Mutations in a minibinder against ferrous iron transport protein A

The target was bacterial ferrous iron transport protein A.

Target sequence: MSHPAEPIHRDAISPDRVPRAREDHVAEAPVSLASLEVGATARVVSVDAEGPAGRRLQDLGFVPGTLVEVRRRAPLGDPVEFELRGTHLCLRRGEAARIRVRRA

Starting binder sequence: FEELVEELIEAIKQGASLSTLSRYLMEILDLFHEIVKKDPSKALEKKREMQRIADVYAENREKFSAGIVKDAIEAMMDSADEFIEILAQ

Folding the sequences together gives this model.
Amino acid sequence: MSHPAEPIHRDAISPDRVPRAREDHVAEAPVSLASLEVGATARVVSVDAEGPAGRRLQDLGFVPGTLVEVRRRAPLGDPVEFELRGTHLCLRRGEAARIRVRRA
Amino acid sequence: FEELVEELIEAIKQGASLSTLSRYLMEILDLFHEIVKKDPSKALEKKREMQRIADVYAENREKFSAGIVKDAIEAMMDSADEFIEILAQ
């Protein structure tokens, strides 16, 4: 006999229709790729850059769903090396800041 | 230092992958920082060596489809310039 009206998920709620699906929306808000520490892994949500710069980043593989790892930072923190699909590449911190990700 | 610069130059001439070039760029910048921190009078010499990388890239630009390698090289050079300015302060 339990009183977990809160576990919302079961009967009480028509759980089904609601809660679990919503977790996708409540998952950690996207952050700037430039804000992650060395060693962090994240998935791309979007590229927040208009014009040629944004296109170039997308052509490099920064598209929704792609896994990115922060590999190392230069001594002054810029540029930063990332790993993407087994490829290493350097971006300026300003460019990395245009890439929105969720920690993986 | 000079050994890594020559290796990167050779990699550029061979059209090496972005991954290979990026790794060299980061290593070279790390060494630049170490060398110039110990002996700031070497800053211009080492920066000139790094400029050779940009020059070789320009001679081999057709081997690389986008300007991303160019941007990475410029980012390395800008970081080196920033360090030199900090030391001059």

All structures and binding effects described here were predicted by computation, not measured.

The Arg23Tyr/Asp30Tyr/Gly67Asp/Phe83Gln candidate was predicted to bind far better than the starting design and became the template, the basis for further mutations. Tyr30 traded a salt bridge to target Arg72 for packing against target Arg73 and Pro75 and a hydrogen bond to the Arg73 backbone. Asp67 paired with target Arg56, while Tyr23 gave up packing against target His88 but removed a positive charge near target Arg72. Any of these changes may have contributed.

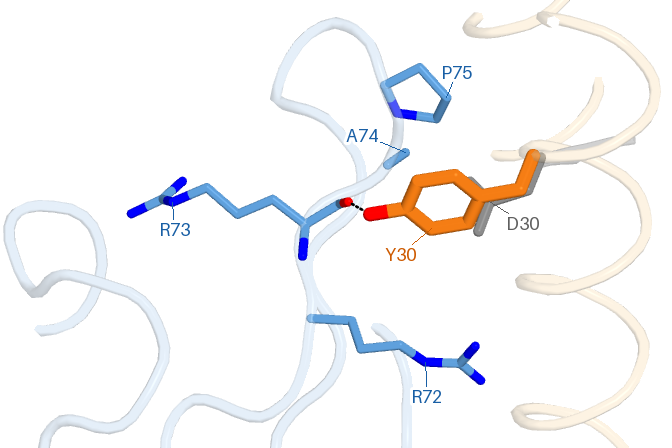
Asp30Tyr beside target Arg72, Arg73 and Pro75, with the old side chain gray, the new one orange and target residues blue. These views use one predicted model apiece and draw its polar contacts as dashes; some don't hold up in repeat predictions, and the text doesn't count them.

With Met26Phe/Phe32Tyr/Ser65Glu, the binder's engagement was expected to be greatly impaired. Met26 had rested against target Arg72, Arg73, Ala74, Glu81 and Cys90. Phe26 also reached target Pro79 and Val80, but binder Ser19 lost a backbone hydrogen bond to target His88. Since Tyr32 and Glu65 made no lasting contact, the rigid ring may have fitted less well than flexible methionine.

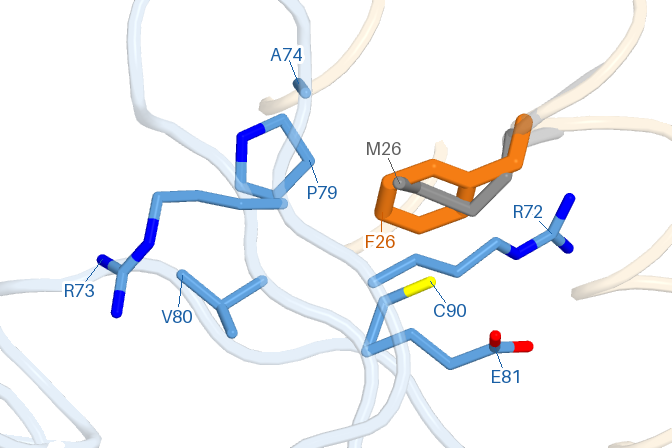
Met26Phe among target Arg72, Pro79, Glu81 and Cys90.

Ser22Gln/Glu27Arg/Tyr30His/Glu82Tyr left the binder, by prediction, binding much less tightly. No reliable complex emerged. Glutamine may have crowded the site where Ser22 hydrogen-bonded to target Glu81, and Arg27 replaced an acidic partner of target Arg72 with a like charge.

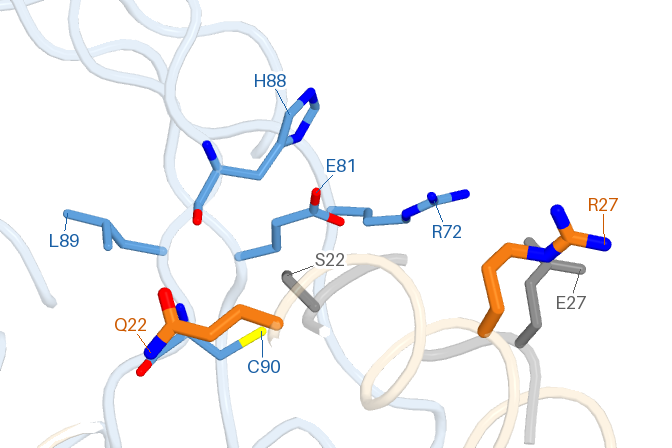
Ser22Gln/Glu27Arg near target Arg72, Glu81 and His88.

For Leu8Ala/Met26Phe/Glu82Lys/Gln83Tyr, computed affinity declined from that of the template. Phe26 again reached target Pro79 and Val80, while binder Ser22, Leu29 and Asp67 lost packing against target His88, Pro79 and Arg56, respectively. Lys82 and Tyr83 stayed against target Leu76, and Ala8 lay outside the interface. Extra bulk at position 26 may have cost contacts elsewhere.

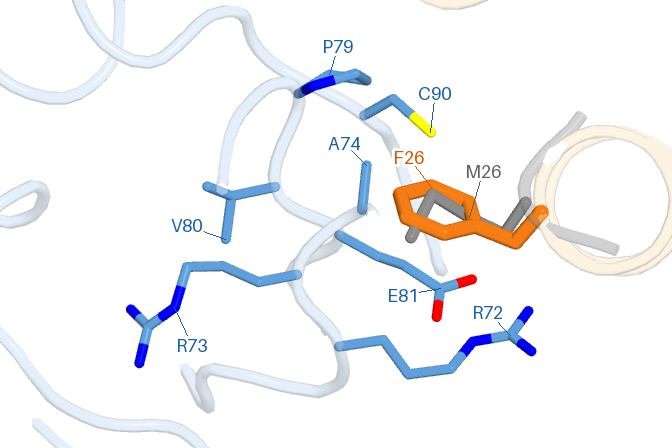
Met26Phe beside target Ala74, Pro79, Val80 and Glu81.

As a variant of the template, Ser22Asp/Tyr30Glu/Asp78Gln/Gln83Tyr was modelled as a far weaker binder. Its placement was uncertain. Asp22 would have brought a negative charge toward target Glu81, Glu30 lacked the ring that had met target Pro75, and neutral Gln78 could not retain the salt bridge to target Arg92.

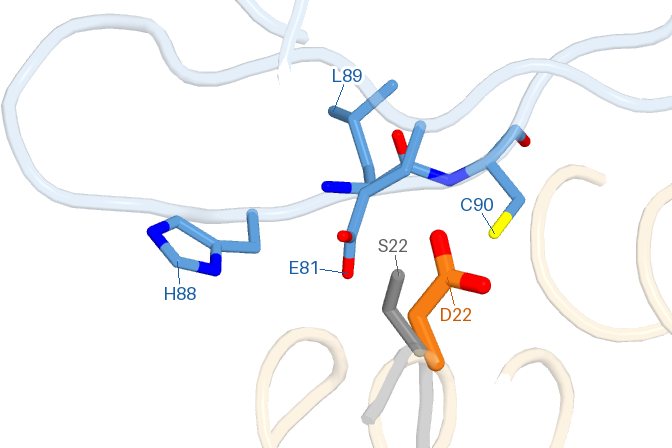
Ser22Asp overlaid on the template's pose, near target Glu81 and His88.

In simulations of the complex, Ser22Asp/Glu27Lys/Ile68Thr/Gln83Asn bound much less favorably than the template. With no dependable structure, the cause could only be inferred. Asp22 and Lys27 risked repulsion from target Glu81 and Arg72, respectively, and Thr68 offered a more polar partner to target Leu60.

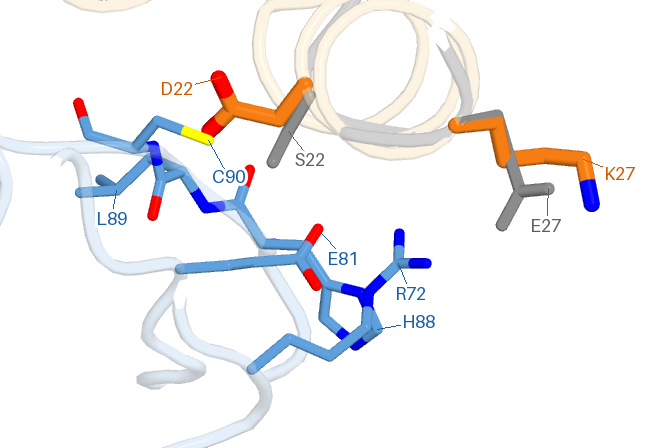
Ser22Asp/Glu27Lys overlaid on the template's pose, near target Arg72 and Glu81.

In predicted binding, the Leu8Met/Ser19Thr/Tyr23Asp/Glu27Asp candidate was improved, and it became the template. Where Tyr23 had only grazed the surface, Asp23 formed a salt bridge to target Arg72 and a hydrogen bond to target His88, plausibly outweighing its proximity to acidic target Glu81. Asp27 retained the Arg72 bridge, giving that arginine two acidic partners. Thr19 kept a hydrogen bond to the target His88 backbone, and Met8 made no lasting target contact.

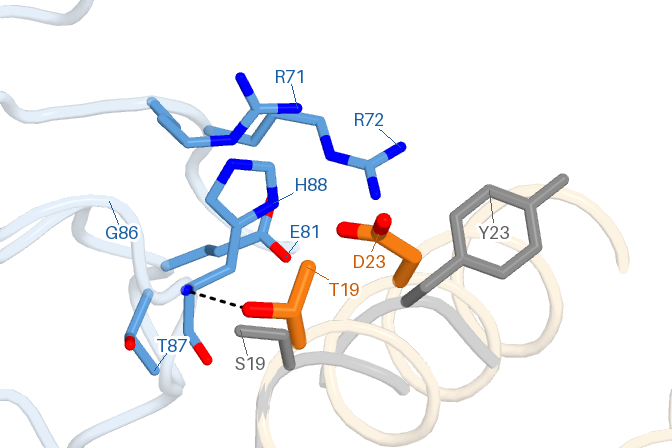
Ser19Thr/Tyr23Asp beside target Arg72, Glu81 and His88.

Taking on Leu18Ile/Ser22Tyr/Asp71Leu was expected to impair engagement severely. Ile18 and Tyr22 added packing against target Leu89 and Cys90, respectively, but the hydrogen bond from Ser22 to target Glu81 disappeared. Leu71 touched target Arg56 without replacing the salt bridge made by Asp71. The added packing apparently could not compensate for these polar interactions.

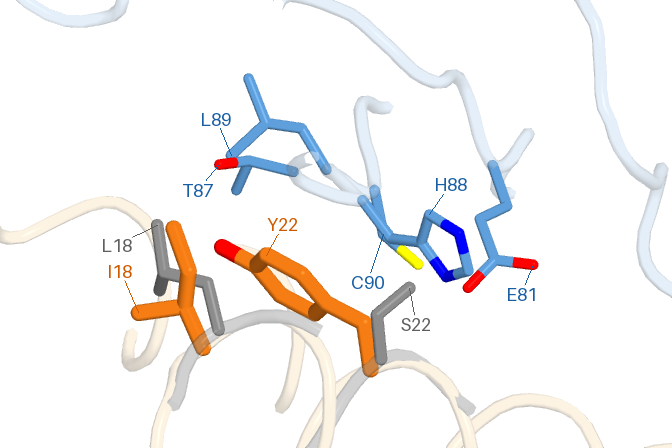
Leu18Ile/Ser22Tyr beside target Glu81, Leu89 and Cys90.

Asp27Arg/His33Tyr/Ala80Val left the binder, by prediction, binding about as tightly, and the template was retained. Arg27 lost the salt bridge to target Arg72, and binder Asp23 lost its hydrogen bond to target His88 but also its unfavorable proximity to target Glu81. Tyr33 preserved packing against target Pro75, while Val80 lay outside the interface. The bridge from position 27 thus appeared dispensable in this combination.

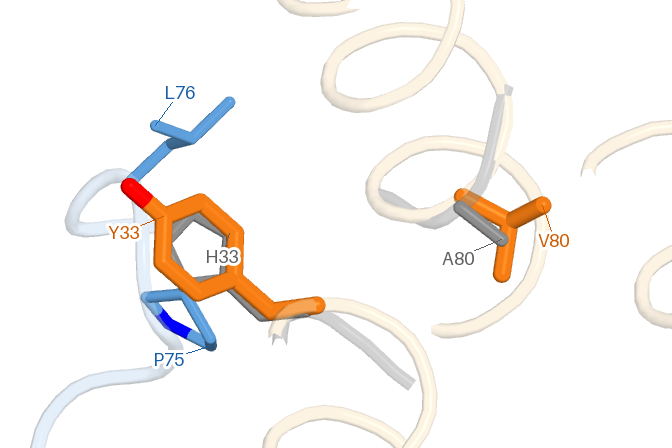
His33Tyr/Ala80Val shown with target Pro75 and Leu76.

For Asp23Glu/Met26Lys/Asp27Arg/Asp71Pro, computed affinity fell far below the template's. The binder could not be placed reliably. Lys26 and Arg27 would have concentrated positive charge near target Arg72, while Pro71 removed an acidic partner of target Arg56 and may have distorted the binder's fourth helix.

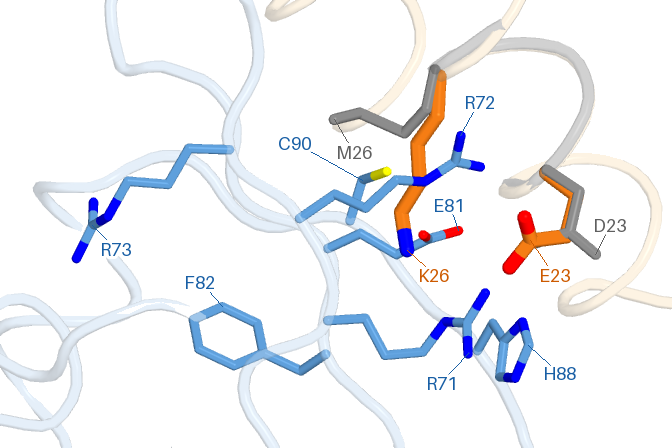
Asp23Glu/Met26Lys overlaid on the template's pose, near target Arg72, Arg73 and Glu81.

Relative to the template, Leu29Pro/Ile68Glu/Asp78Glu was modelled as a much weaker binder. No trustworthy arrangement was obtained. Proline, which cannot donate a backbone hydrogen bond, may have disrupted the second helix where Leu29 had met target Pro79. Glu68 would have set a charge against hydrophobic target Leu60, and Glu78 lengthened the partner of target Arg92.

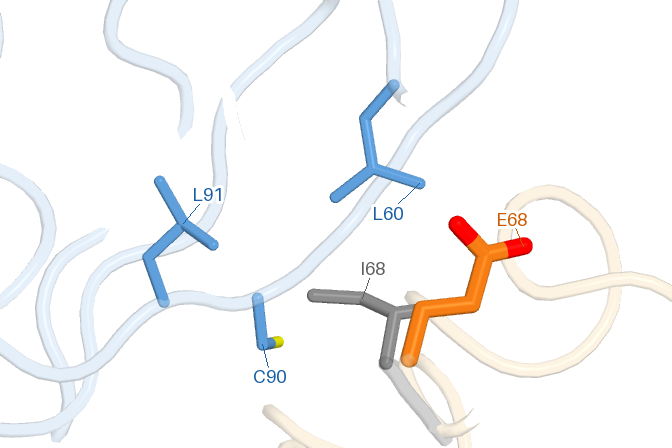
Ile68Glu overlaid on the template's pose, near target Leu60, Cys90 and Leu91.

In the simulated complex, Thr19Val/Asp23Pro/Glu82Thr/Ile86Ala bound far less favorably. Val19, lacking a hydroxyl, lost the hydrogen bond to target His88 and rested against target Thr87. Pro23 forfeited the bridge to target Arg72, and binder Ser22 switched its hydrogen bond from target Glu81 to the target Cys90 backbone. Thr82 still touched target Leu76, but the shorter Ala86 did not. Several losses probably combined.

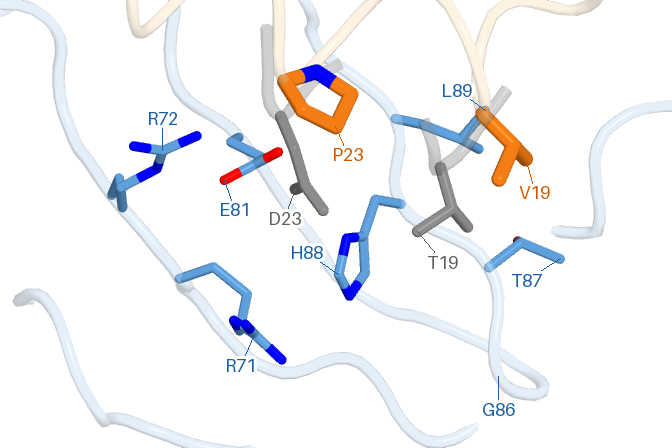
Thr19Val/Asp23Pro beside target Arg72, Thr87 and His88.

In predicted binding, the Met26Phe/His33Phe/Ala75Gly candidate was strongly impaired. The binder shifted, with Phe26 reaching target Pro79 and Phe33 meeting target Leu76 instead of Pro75. Gly75 lacked the methyl group that had rested against target Pro79 and Arg92, and binder Ser22 and Tyr30 lost their hydrogen bonds to target Glu81 and Arg73. Adding bulk on one helix while removing it from another may have altered the fit.

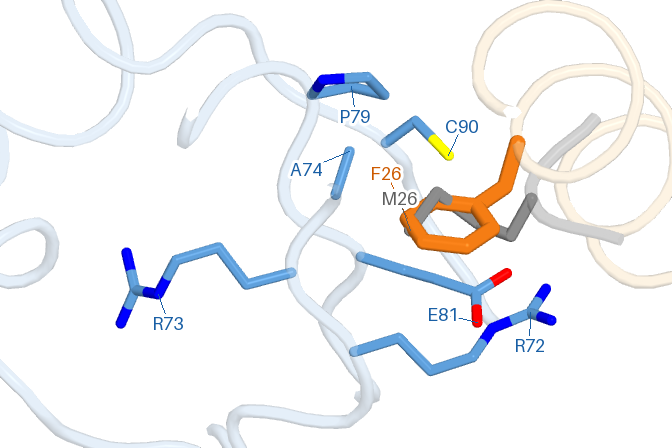
Met26Phe among target Arg73, Pro79, Glu81 and Cys90.

With Met26Lys/Asp67Asn/Glu82Met, engagement was expected to suffer greatly. The bound position was unresolved. Lys26 would have placed a positive charge beside target Arg72 and Arg73, a plausible cause, although the residues facing target Arg56 and Leu76 changed too.

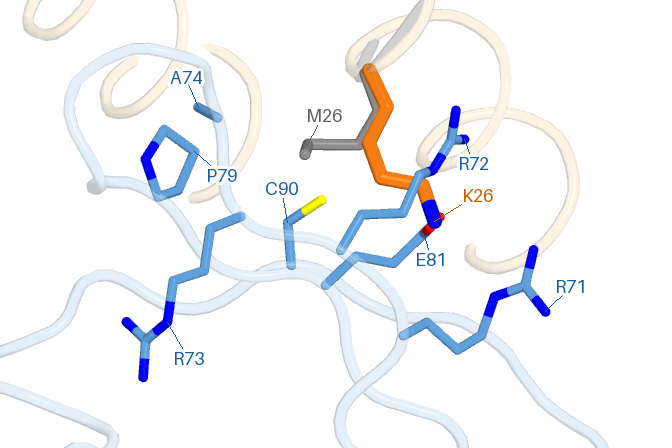
Met26Lys overlaid on the template's pose, near target Arg72, Arg73 and Glu81.

Thr19Gln/Leu29Phe/His33Trp/Asp71Lys was predicted to leave the binder bound much less tightly. No convincing complex formed. The larger side chains at positions 19, 29 and 33 may have crowded target His88, Pro79 and Pro75, while Lys71 reversed the charge that had complemented target Arg56.

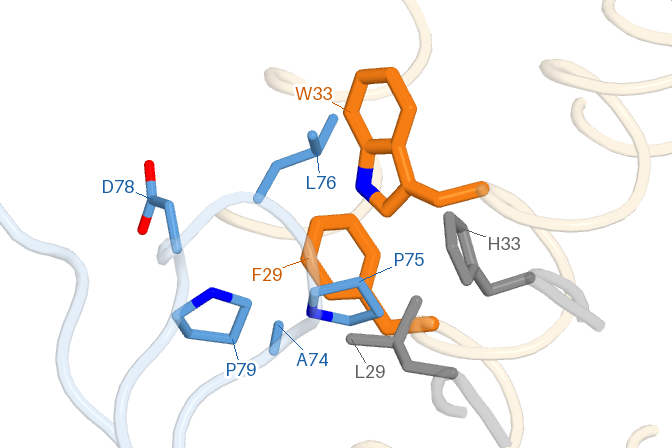
Leu29Phe/His33Trp near target Pro75, Leu76 and Pro79.

For Asp23Asn/Asp27Leu/Ala72Gly, computed affinity was lower than the template's. Asn23 hydrogen-bonded to target Arg72 and Leu27 only brushed it, so both salt bridges were gone. Gly72 lost a marginal contact with target Cys90 and may have loosened its helix. Given the earlier tolerance of Arg27, this suggested that target Arg72 favored at least one acidic partner.

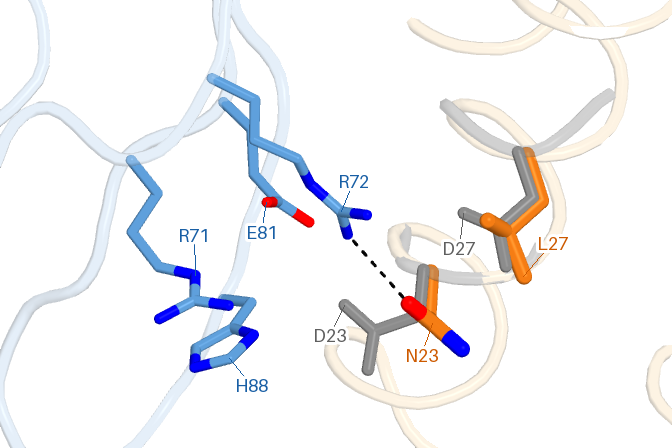
Asp23Asn/Asp27Leu beside target Arg72, Glu81 and His88.

As a variant of the template, Leu18Thr/Ile68Val/Ala80Val was modelled as a stronger binder and was adopted. Thr18 lay against target Leu89 instead of Thr87, and the smaller Val68 maintained hydrophobic contact with target Leu60. Val80 remained outside the interface, and binder Leu29 lost its packing against target Pro79. These contacts did not clearly explain the gain.

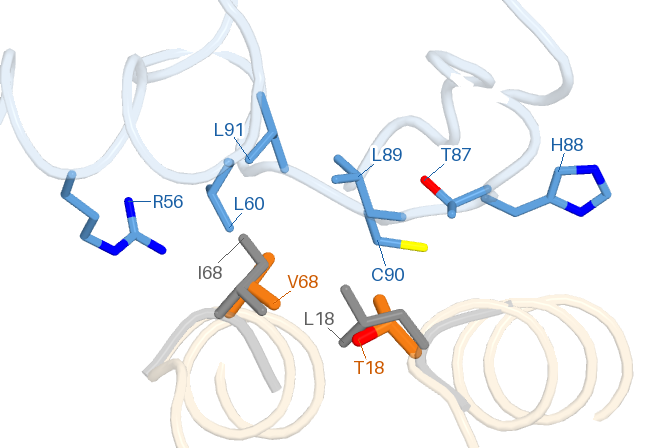
Leu18Thr/Ile68Val shown with target Leu60, Thr87 and Leu89.

This candidate was the best overall, with a confidently modelled interface and predicted binding far better than at the start. It carried Leu8Met/Leu18Thr/Ser19Thr/Arg23Asp/Glu27Asp/Asp30Tyr/Gly67Asp/Ile68Val/Ala80Val/Phe83Gln.

Final binder sequence: FEELVEEMIEAIKQGASTTTLSDYLMDILYLFHEIVKKDPSKALEKKREMQRIADVYAENREKFSADVVKDAIEAMMDSVDEQIEILAQ

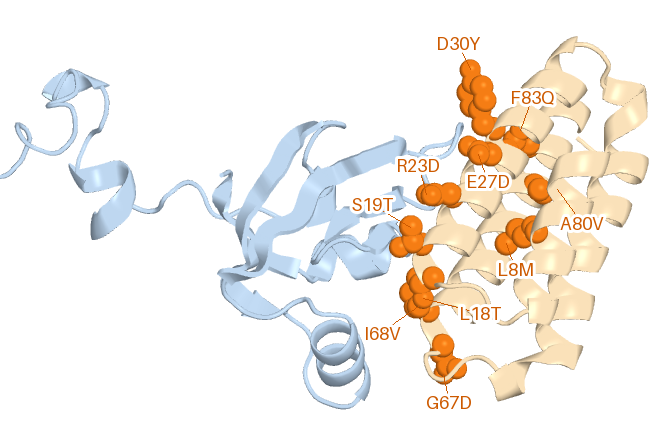
The final complex, with the target pale blue, the binder pale orange and side chains differing from the start as orange spheres.

Because mutations always came in groups, preferences at individual positions remained inferences. On the binder's second helix, the predictions favored small hydroxyl side chains at 19 and 22 for target His88 and Glu81, flexible methionine at 26, and tyrosine at 30 against target Pro75. They also favored aspartate at 23 for target Arg72, with a second acid at 27 seemingly optional. On the fourth helix, they favored a compact hydrophobic residue at 68 for target Leu60, alanine at 75 against target Pro79, and acids at 71 and 78 for target Arg56 and Arg92, with positions 82, 83 and 86 covering target Leu76. They disfavored candidates with bulky or acidic residues at 22, phenylalanine or lysine at 26, no acid facing target Arg72, loss of the acid at 71, or new prolines or glycines in the contacting helices.